Biochemist: The target is bacterial aspartate 1-decarboxylase: MKLEVLKSKIHKAVVTQADLNYEGSLGIDQDLMDKVGLLPYEKILVSNLNNGERLETYVIPAERGSRSFLLNGSAARLGAVGDRIIIMNFAYFDIEDIKKGHKPTVAVLNEVNEIELLK

The starting design is a 72-residue minibinder: GNDDDDKRLFMRVTPVSDDSIFDEPSPGANFYEVEFRIVDKNGEILAEGELWIMSEEGLNIVIDALQEAARQ

Modelled complex:
Amino acid sequence: MKLEVLKSKIHKAVVTQADLNYEGSLGIDQDLMDKVGLLPYEKILVSNLNNGERLETYVIPAERGSRSFLLNGSAARLGAVGDRIIIMNFAYFDIEDIKKGHKPTVAVLNEVNEIELLK
Amino acid sequence: GNDDDDKRLFMRVTPVSDDSIFDEPSPGANFYEVEFRIVDKNGEILAEGELWIMSEEGLNIVIDALQEAARQ
């Protein structure tokens, strides 16, 4: 039996750009994606702390070292530059592996999108 | 005897907020955090984890599975 549990989380990221002219997605600095084990095109749940909006979308890589968080397309309607967001990636794991131990990879960001805590 | 049935499960279930600075669920949050540890009779940790689960059904499945693991 497989269960869906949190795999990766980026906490309190600052939206750096919003662009309505693209297909809905969230662009993330690929270095930050790597740090939490988030792969291109994985499904993510995004919560916006500033306005309470929640959306389900997918992640695309942005330039490494950019510290970018880009709301694309329909996602750009749900937030603005400067908003703080939480990005959550849930994945399916075998219950037998979960019973032996499982912890998500979590990055907590500061106000300039640098990792303040990685656990 | 080194695998006696004296395993113990320690488990805490907490509603998870989107904003980690609050200890309460925020509007729209419906996640559960499960912190667990299974120890043997000597207190040695056999398994431990921190799970985030989106549904009550998933939560109940995990609780049952962890309780079973502690029984061997």
């Amino acid at each position: 039996m497989k269960l869906e549990v949190l795999k990766s989380k980026i906490h309190k990221a600052v939206v750096t750009q919003a662009d309505l002219n693209y297909e809905g997605s969230l662009g993330i600095d690929q270095d930050l994606m790597d740090k939490v084990g988030l792969l291109p095109y994985e499904k993510i749940l995004v919560s916006n702390l500033n306005n309470g909006e929640r959306l389900e979308t997918y992640v695309i890589p942005a330039e490494r070292g950019s510290r970018s968080f880009l709301l694309n397309g329909s996602a750009a309607r749900l937030g603005a530059v400067g908003d703080r967001i939480i990005i959550m990636n849930f994945a399916y794991f075998d219950i037998e592996d979960i019973k032996k131990g499982h912890k998500p990879t979590v990055a907590v960001l500061n106000e300039v999108n640098e990792i303040e805590l990685l656990k | 005897g080194n695998d006696d049935d004296d395993k113990r499960l320690f488990m805490r279930v907490t509603p998870v907020s989107d904003d980690s600075i609050f200890d309460e669920p925020s509007p729209g949050a419906n996640f559960y955090e499960v912190e667990f540890r299974i120890v043997d009779k000597n207190g040695e940790i056999l398994a431990e984890g921190e799970l985030w689960i989106m549904s009550e059904e998933g939560l109940n499945i995990v609780i049952d599975a962890l309780q079973e693991a502690a029984r061997q």

Where do they meet?

Structural biologist: The binder's third strand makes backbone hydrogen bonds to target Leu6 and His102. Around it, the target offers hydrophobic strand residues, including Met88 and Phe90, and a helix bearing Ile95, Ile98 and Lys99. All structures and outcomes here are computed, not measured.

Biochemist: Binder Phe31 rests on target Leu45, Met88 and Phe90. Is binding impaired by Phe31Arg?

Structural biologist: Yes, predicted binding is severely impaired. The mutant has no reliable pose, probably because a charge suits this greasy patch poorly.

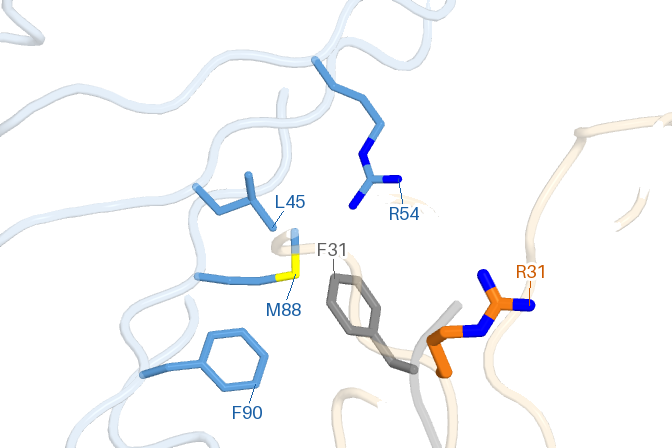
Phe31Arg overlaid on the earlier pose, with the old side chain gray, the new one orange, and target Leu45, Arg54, Met88 and Phe90 blue. These views use one predicted model apiece and draw its polar contacts as dashes; the description keeps to bonds found in a majority of the models.

Biochemist: Binder Leu51 contacts target Ile98 and His102. Could you tell me whether Leu51Ala improves affinity?

Structural biologist: No, predicted affinity drops sharply, and the placement becomes uncertain. Alanine is probably too short to fill that space.

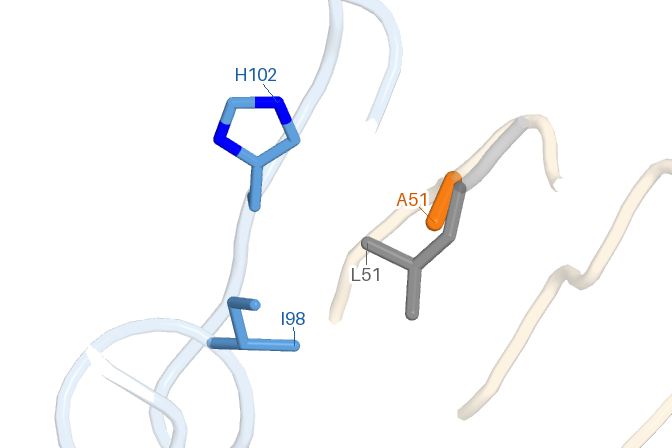
Leu51Ala overlaid on the earlier pose, beside target Ile98 and His102.

Biochemist: Rate Phe31Leu with Phe36Leu. The first alters that hydrophobic contact, while binder Phe36 only grazes target Ile98, Lys99 and Gly101.

Structural biologist: Very harmful, most likely. No convincing complex emerges. Losing the ring at 31 may be responsible, but neither substitution is tested alone.

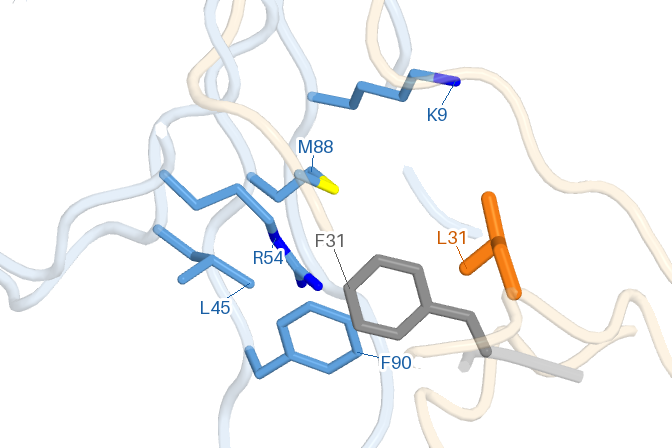
Phe31Leu overlaid on the earlier pose, near target Leu45, Met88 and Phe90.

Biochemist: Binder Ile53 brushes target Glu4 and Val5. Does Ile53Phe impair binding?

Structural biologist: Yes, modelled binding weakens, with no dependable pose. A branched isoleucine may support the third strand better than a bulky ring.

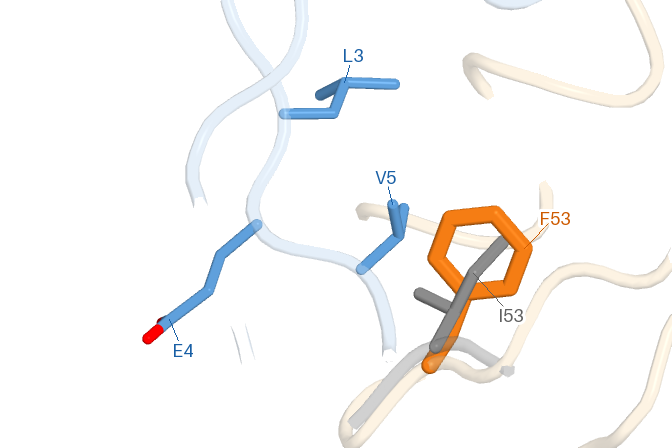
Ile53Phe beside target Leu3, Glu4 and Val5.

Biochemist: Binder Met54, in a loop, lies against target Glu4 and Phe90. Does Met54Phe improve affinity when paired with Leu51Phe, at the contact with target Ile98 and His102?

Structural biologist: No, computed affinity falls steeply. The docking is unresolved, and either ring could be crowding the interface.

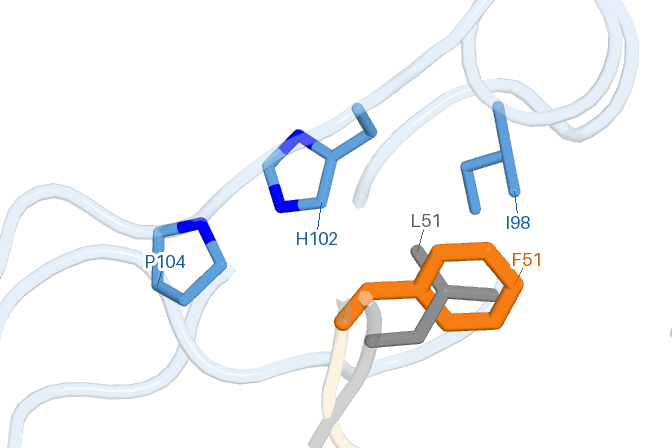
Leu51Phe beside target Ile98, His102 and Pro104.

Biochemist: How would you rate Leu51Tyr alone, at that same contact?

Structural biologist: Strongly harmful, by prediction. The binder finds no clear position, suggesting that a large ring with a polar tip cannot stand in for leucine.

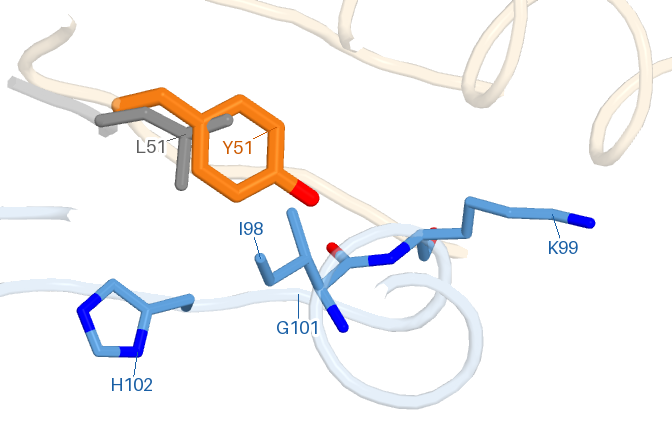
Leu51Tyr overlaid on the earlier pose, near target Ile98, Lys99, Gly101 and His102.

Biochemist: Back to binder Phe36, on the second strand, skimming target Ile98, Lys99 and Gly101. Is binding impaired by Phe36Trp?

Structural biologist: Not at all; predicted binding is enhanced. Tryptophan settles against target Lys99 and Gly101, its larger ring probably closing a gap. Binder Phe31 loses target Leu45, and binder Ala47 loses target Lys100, but this becomes the best design so far.

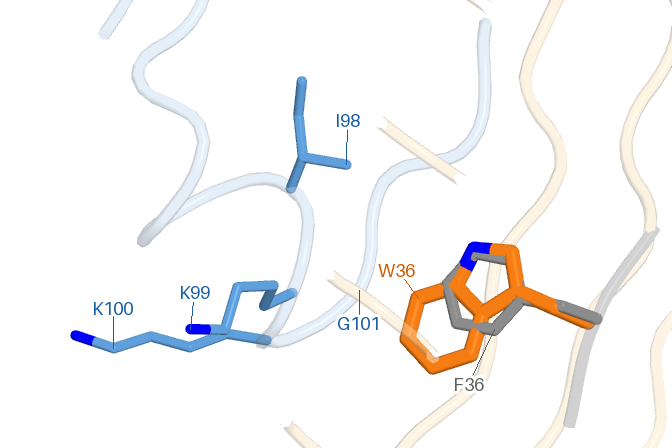
Phe36Trp beside target Ile98, Lys99, Lys100 and Gly101.

Biochemist: In that design, binder Asp18 hydrogen-bonds to target Ser47 and pairs with Arg54. Binder Glu50 meets target His102 through the backbone, touches Pro104 and pairs with Lys119. Does Asp18Gln with Glu50Tyr improve affinity?

Structural biologist: No, expected affinity plunges, leaving no trustworthy pose. Removing two salt bridges is a plausible cause, though their contributions can't be separated.

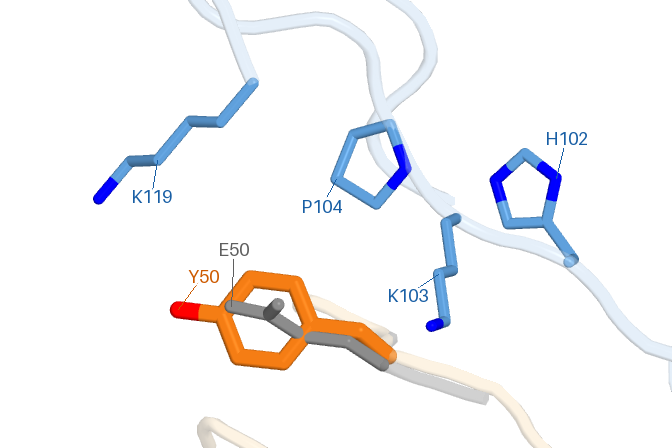
Glu50Tyr beside target His102, Lys103, Pro104 and Lys119.

Biochemist: Val62, on the binder's helix, sits against target Leu3. Rate Val62Ala.

Structural biologist: Beneficial, most likely, and it is kept alongside Trp36. Alanine hardly reaches target Leu3, but binder Leu51 gains target Val5, and binder Ala69 replaces Ala65 against target Lys99. The smaller side chain may let the helix settle differently.

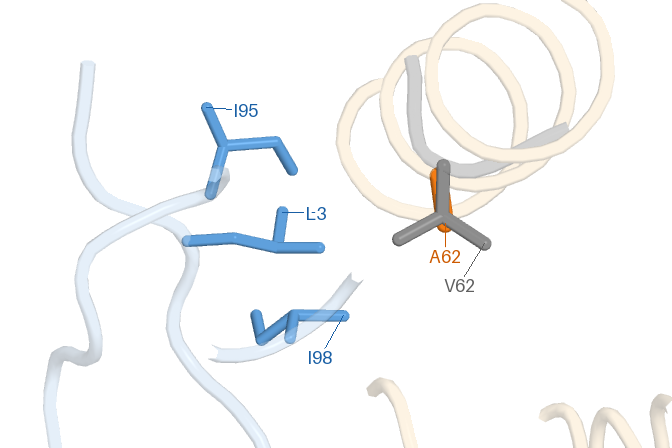
Val62Ala beside target Leu3, Ile95 and Ile98.

Biochemist: Does Phe31Lys, replacing the ring over target Leu45, Met88 and Phe90, impair binding?

Structural biologist: Yes, badly, in the prediction, and no definite pose remains. As with arginine, the likely trouble is trading aromatic packing for a buried charge.

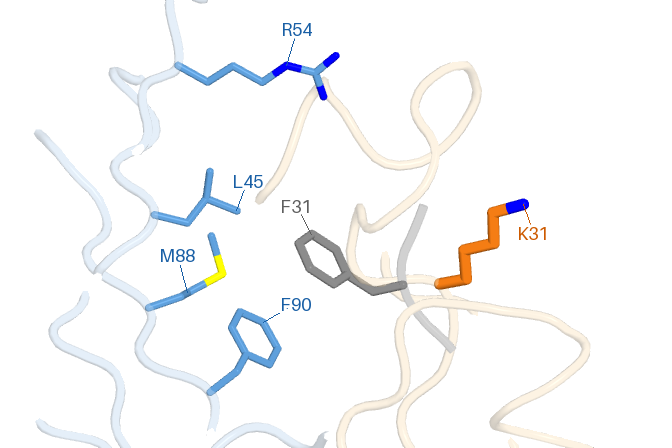
Phe31Lys beside target Leu45, Arg54, Met88 and Phe90.

Biochemist: Binder Ile53 now lightly touches target Leu3, Glu4, Val5 and Phe90. Could you say whether Ile53Arg improves affinity?

Structural biologist: No, modelled affinity drops a long way, without a credible complex. Since phenylalanine also fares poorly, this position probably needs a compact side chain despite its sparse contacts.

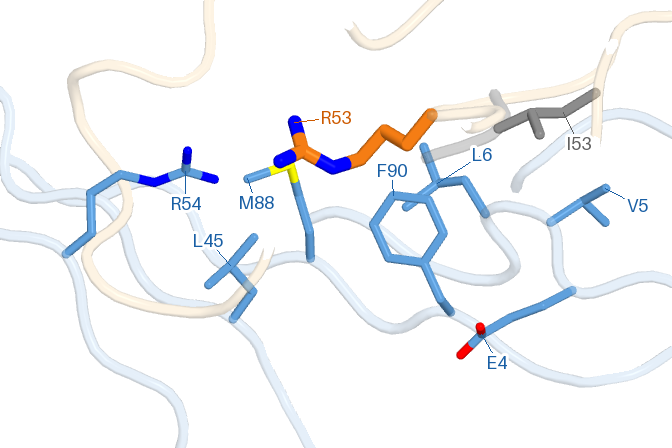
Ile53Arg overlaid on the earlier pose, near target Glu4, Val5, Leu6 and Phe90.

Biochemist: Binder Leu51 now nestles among target Val5, Ile98 and His102. Rate Leu51Trp.

Structural biologist: Very harmful, most likely, and the pose is again uncertain. With alanine apparently too small and aromatics too large, this space seems sized for leucine.

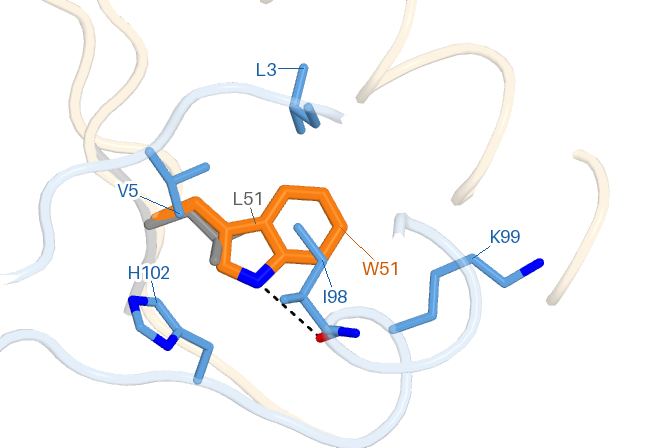
Leu51Trp among target Leu3, Val5, Ile98, Lys99 and His102.

Biochemist: Binder Asp5, in a loop, and Glu33, on the second strand, make no lasting target contact. Is binding impaired by Asp5Ala with Glu33Val?

Structural biologist: No, it's predicted to improve, and both join the best design so far. Neither new residue engages the target, although binder Trp52 regains its packing against target Phe90. Valine might stabilize the strand, but the contacts don't reveal which substitution helps.

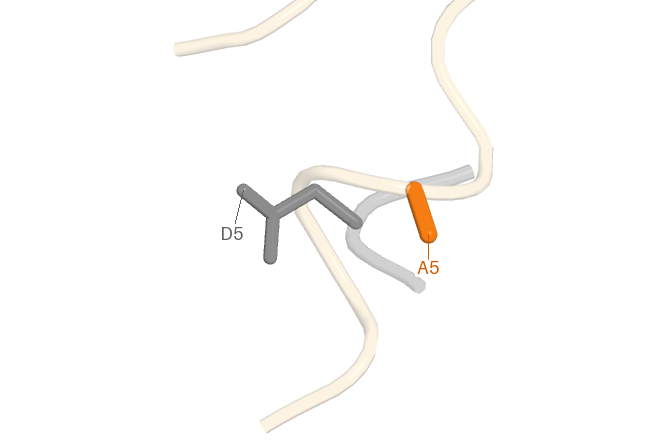
Asp5Ala, with no target residue close enough to draw.

Biochemist: Gly49, on the binder's third strand, just reaches target His102 and Lys103. Does Gly49Ala improve affinity?

Structural biologist: No, computed affinity falls sharply. Alanine presses on target Gly101 and His102, while binder Glu48 loses its salt bridge to target Lys103 and binder Trp52 loses target Phe90. The added methyl may wedge the strand away.

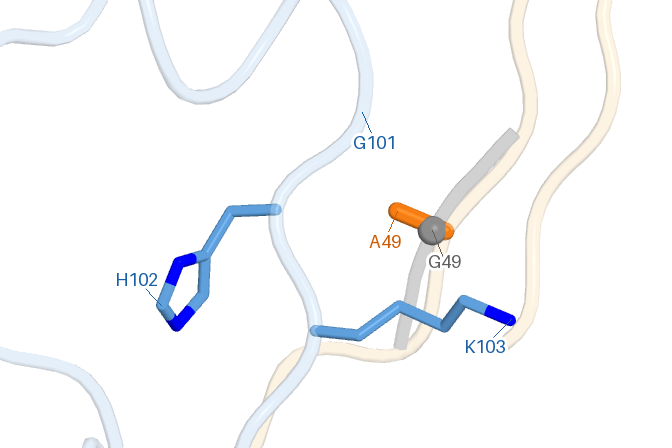
Gly49Ala beside target Gly101, His102 and Lys103.

Biochemist: Ala65, on the binder's helix, leans on target Ile95. Your rating for Ala65Lys?

Structural biologist: Harmful, most likely. Lysine keeps that contact, but binder Asn30 loses its hydrogen bond to target Arg54. Accommodating the long side chain may shift the binder.

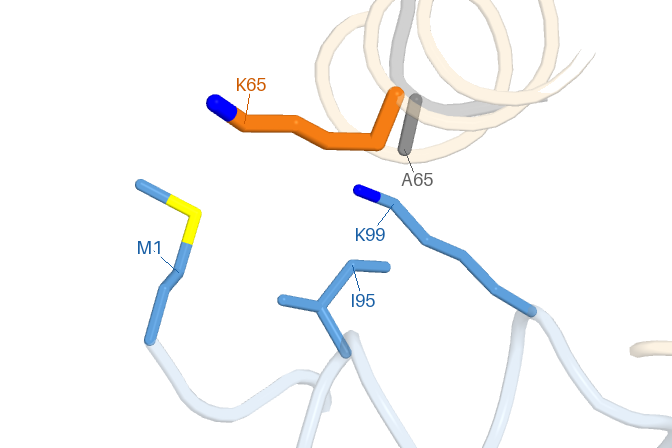
Ala65Lys beside target Met1, Ile95 and Lys99.

Biochemist: Take that Asn30, bonded to target Arg54 from the binder's second strand. Does Asn30Lys impair binding?

Structural biologist: No, predicted binding is preserved, though the substitution isn't adopted. Lysine makes no persistent contact, so the hydrogen bond seems dispensable, and its loss alone probably doesn't explain Ala65Lys.

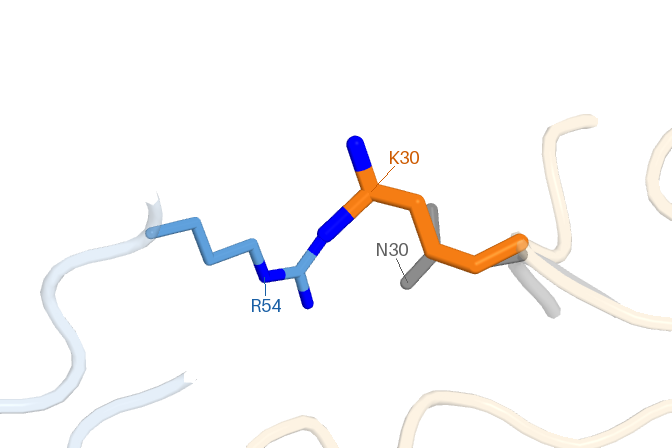
Asn30Lys beside target Arg54.

Biochemist: Binder Ile21, in a loop, grazes target Lys9. Does affinity improve with Ile21Leu plus Asn30Lys, again replacing the partner of target Arg54?

Structural biologist: No, expected affinity is steady, and neither is kept. Leucine brushes target His11, lysine stays unengaged, and binder Ser26 hydrogen-bonds to target Arg54, perhaps compensating.

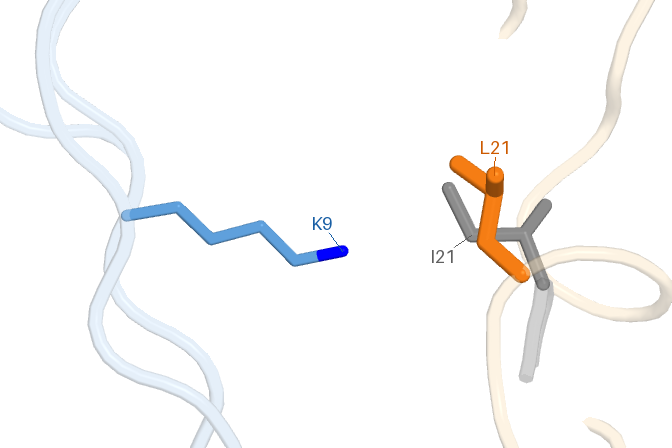
Ile21Leu beside target Lys9.

Biochemist: Rate Ile21Leu alone, at that glancing contact with target Lys9.

Structural biologist: Neutral, most likely, so isoleucine stays. Leucine has no stable target contact, and binder Asp18 stops packing against target Arg54. Position 21 seems peripheral enough to accept either isomer.

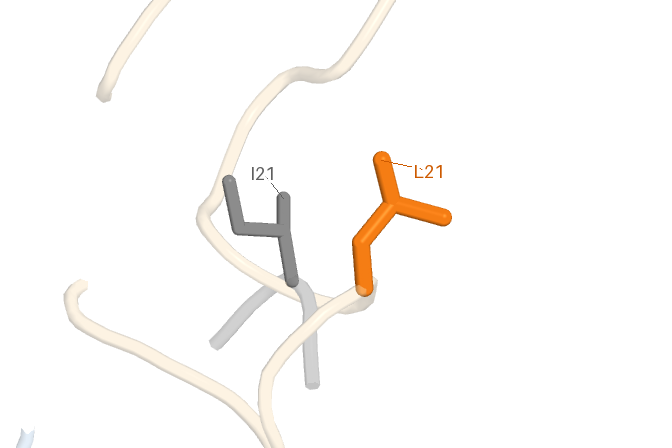
Ile21Leu with the old binder overlaid on the new pose and no target residue close enough to draw.

Biochemist: Which design is best overall?

Structural biologist: The one carrying Asp5Ala, Glu33Val, Phe36Trp and Val62Ala, which has a confidently modelled interface and far better predicted binding than the start: GNDDADKRLFMRVTPVSDDSIFDEPSPGANFYVVEWRIVDKNGEILAEGELWIMSEEGLNIAIDALQEAARQ

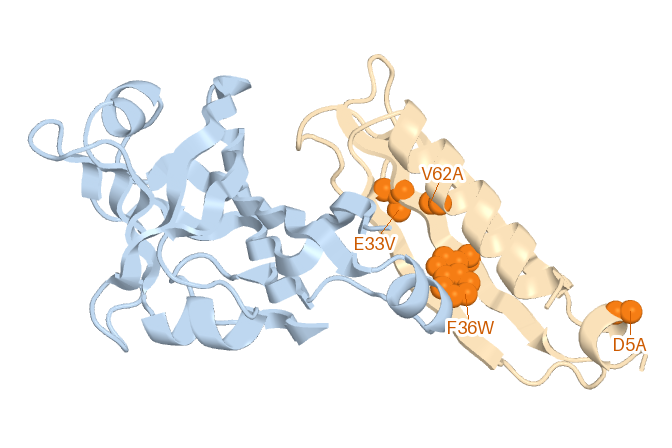
The final complex, with the target pale blue, the binder pale orange and the substituted side chains as orange spheres.

Biochemist: What does this target want from a binder?

Structural biologist: The predictions favor a strand whose Glu50 and Trp52 make backbone hydrogen bonds to target His102 and Leu6, surrounded by closely fitted hydrophobic side chains. That means phenylalanine at binder position 31 over target Met88 and Phe90, leucine at 51 against target Val5, Ile98 and His102, and tryptophan at 36 reaching target Lys99 and Gly101.

Elsewhere on the binder they favor glycine at 49, isoleucine at 53 and alanine at 62 and 65. The acids at 18 and 50 look worth keeping, as do Ala5 and Val33, though each pair is only assessed together. They argue against positive charge at 31, 53 or 65, shrinking or enlarging Leu51, and adding bulk at 49 or 53.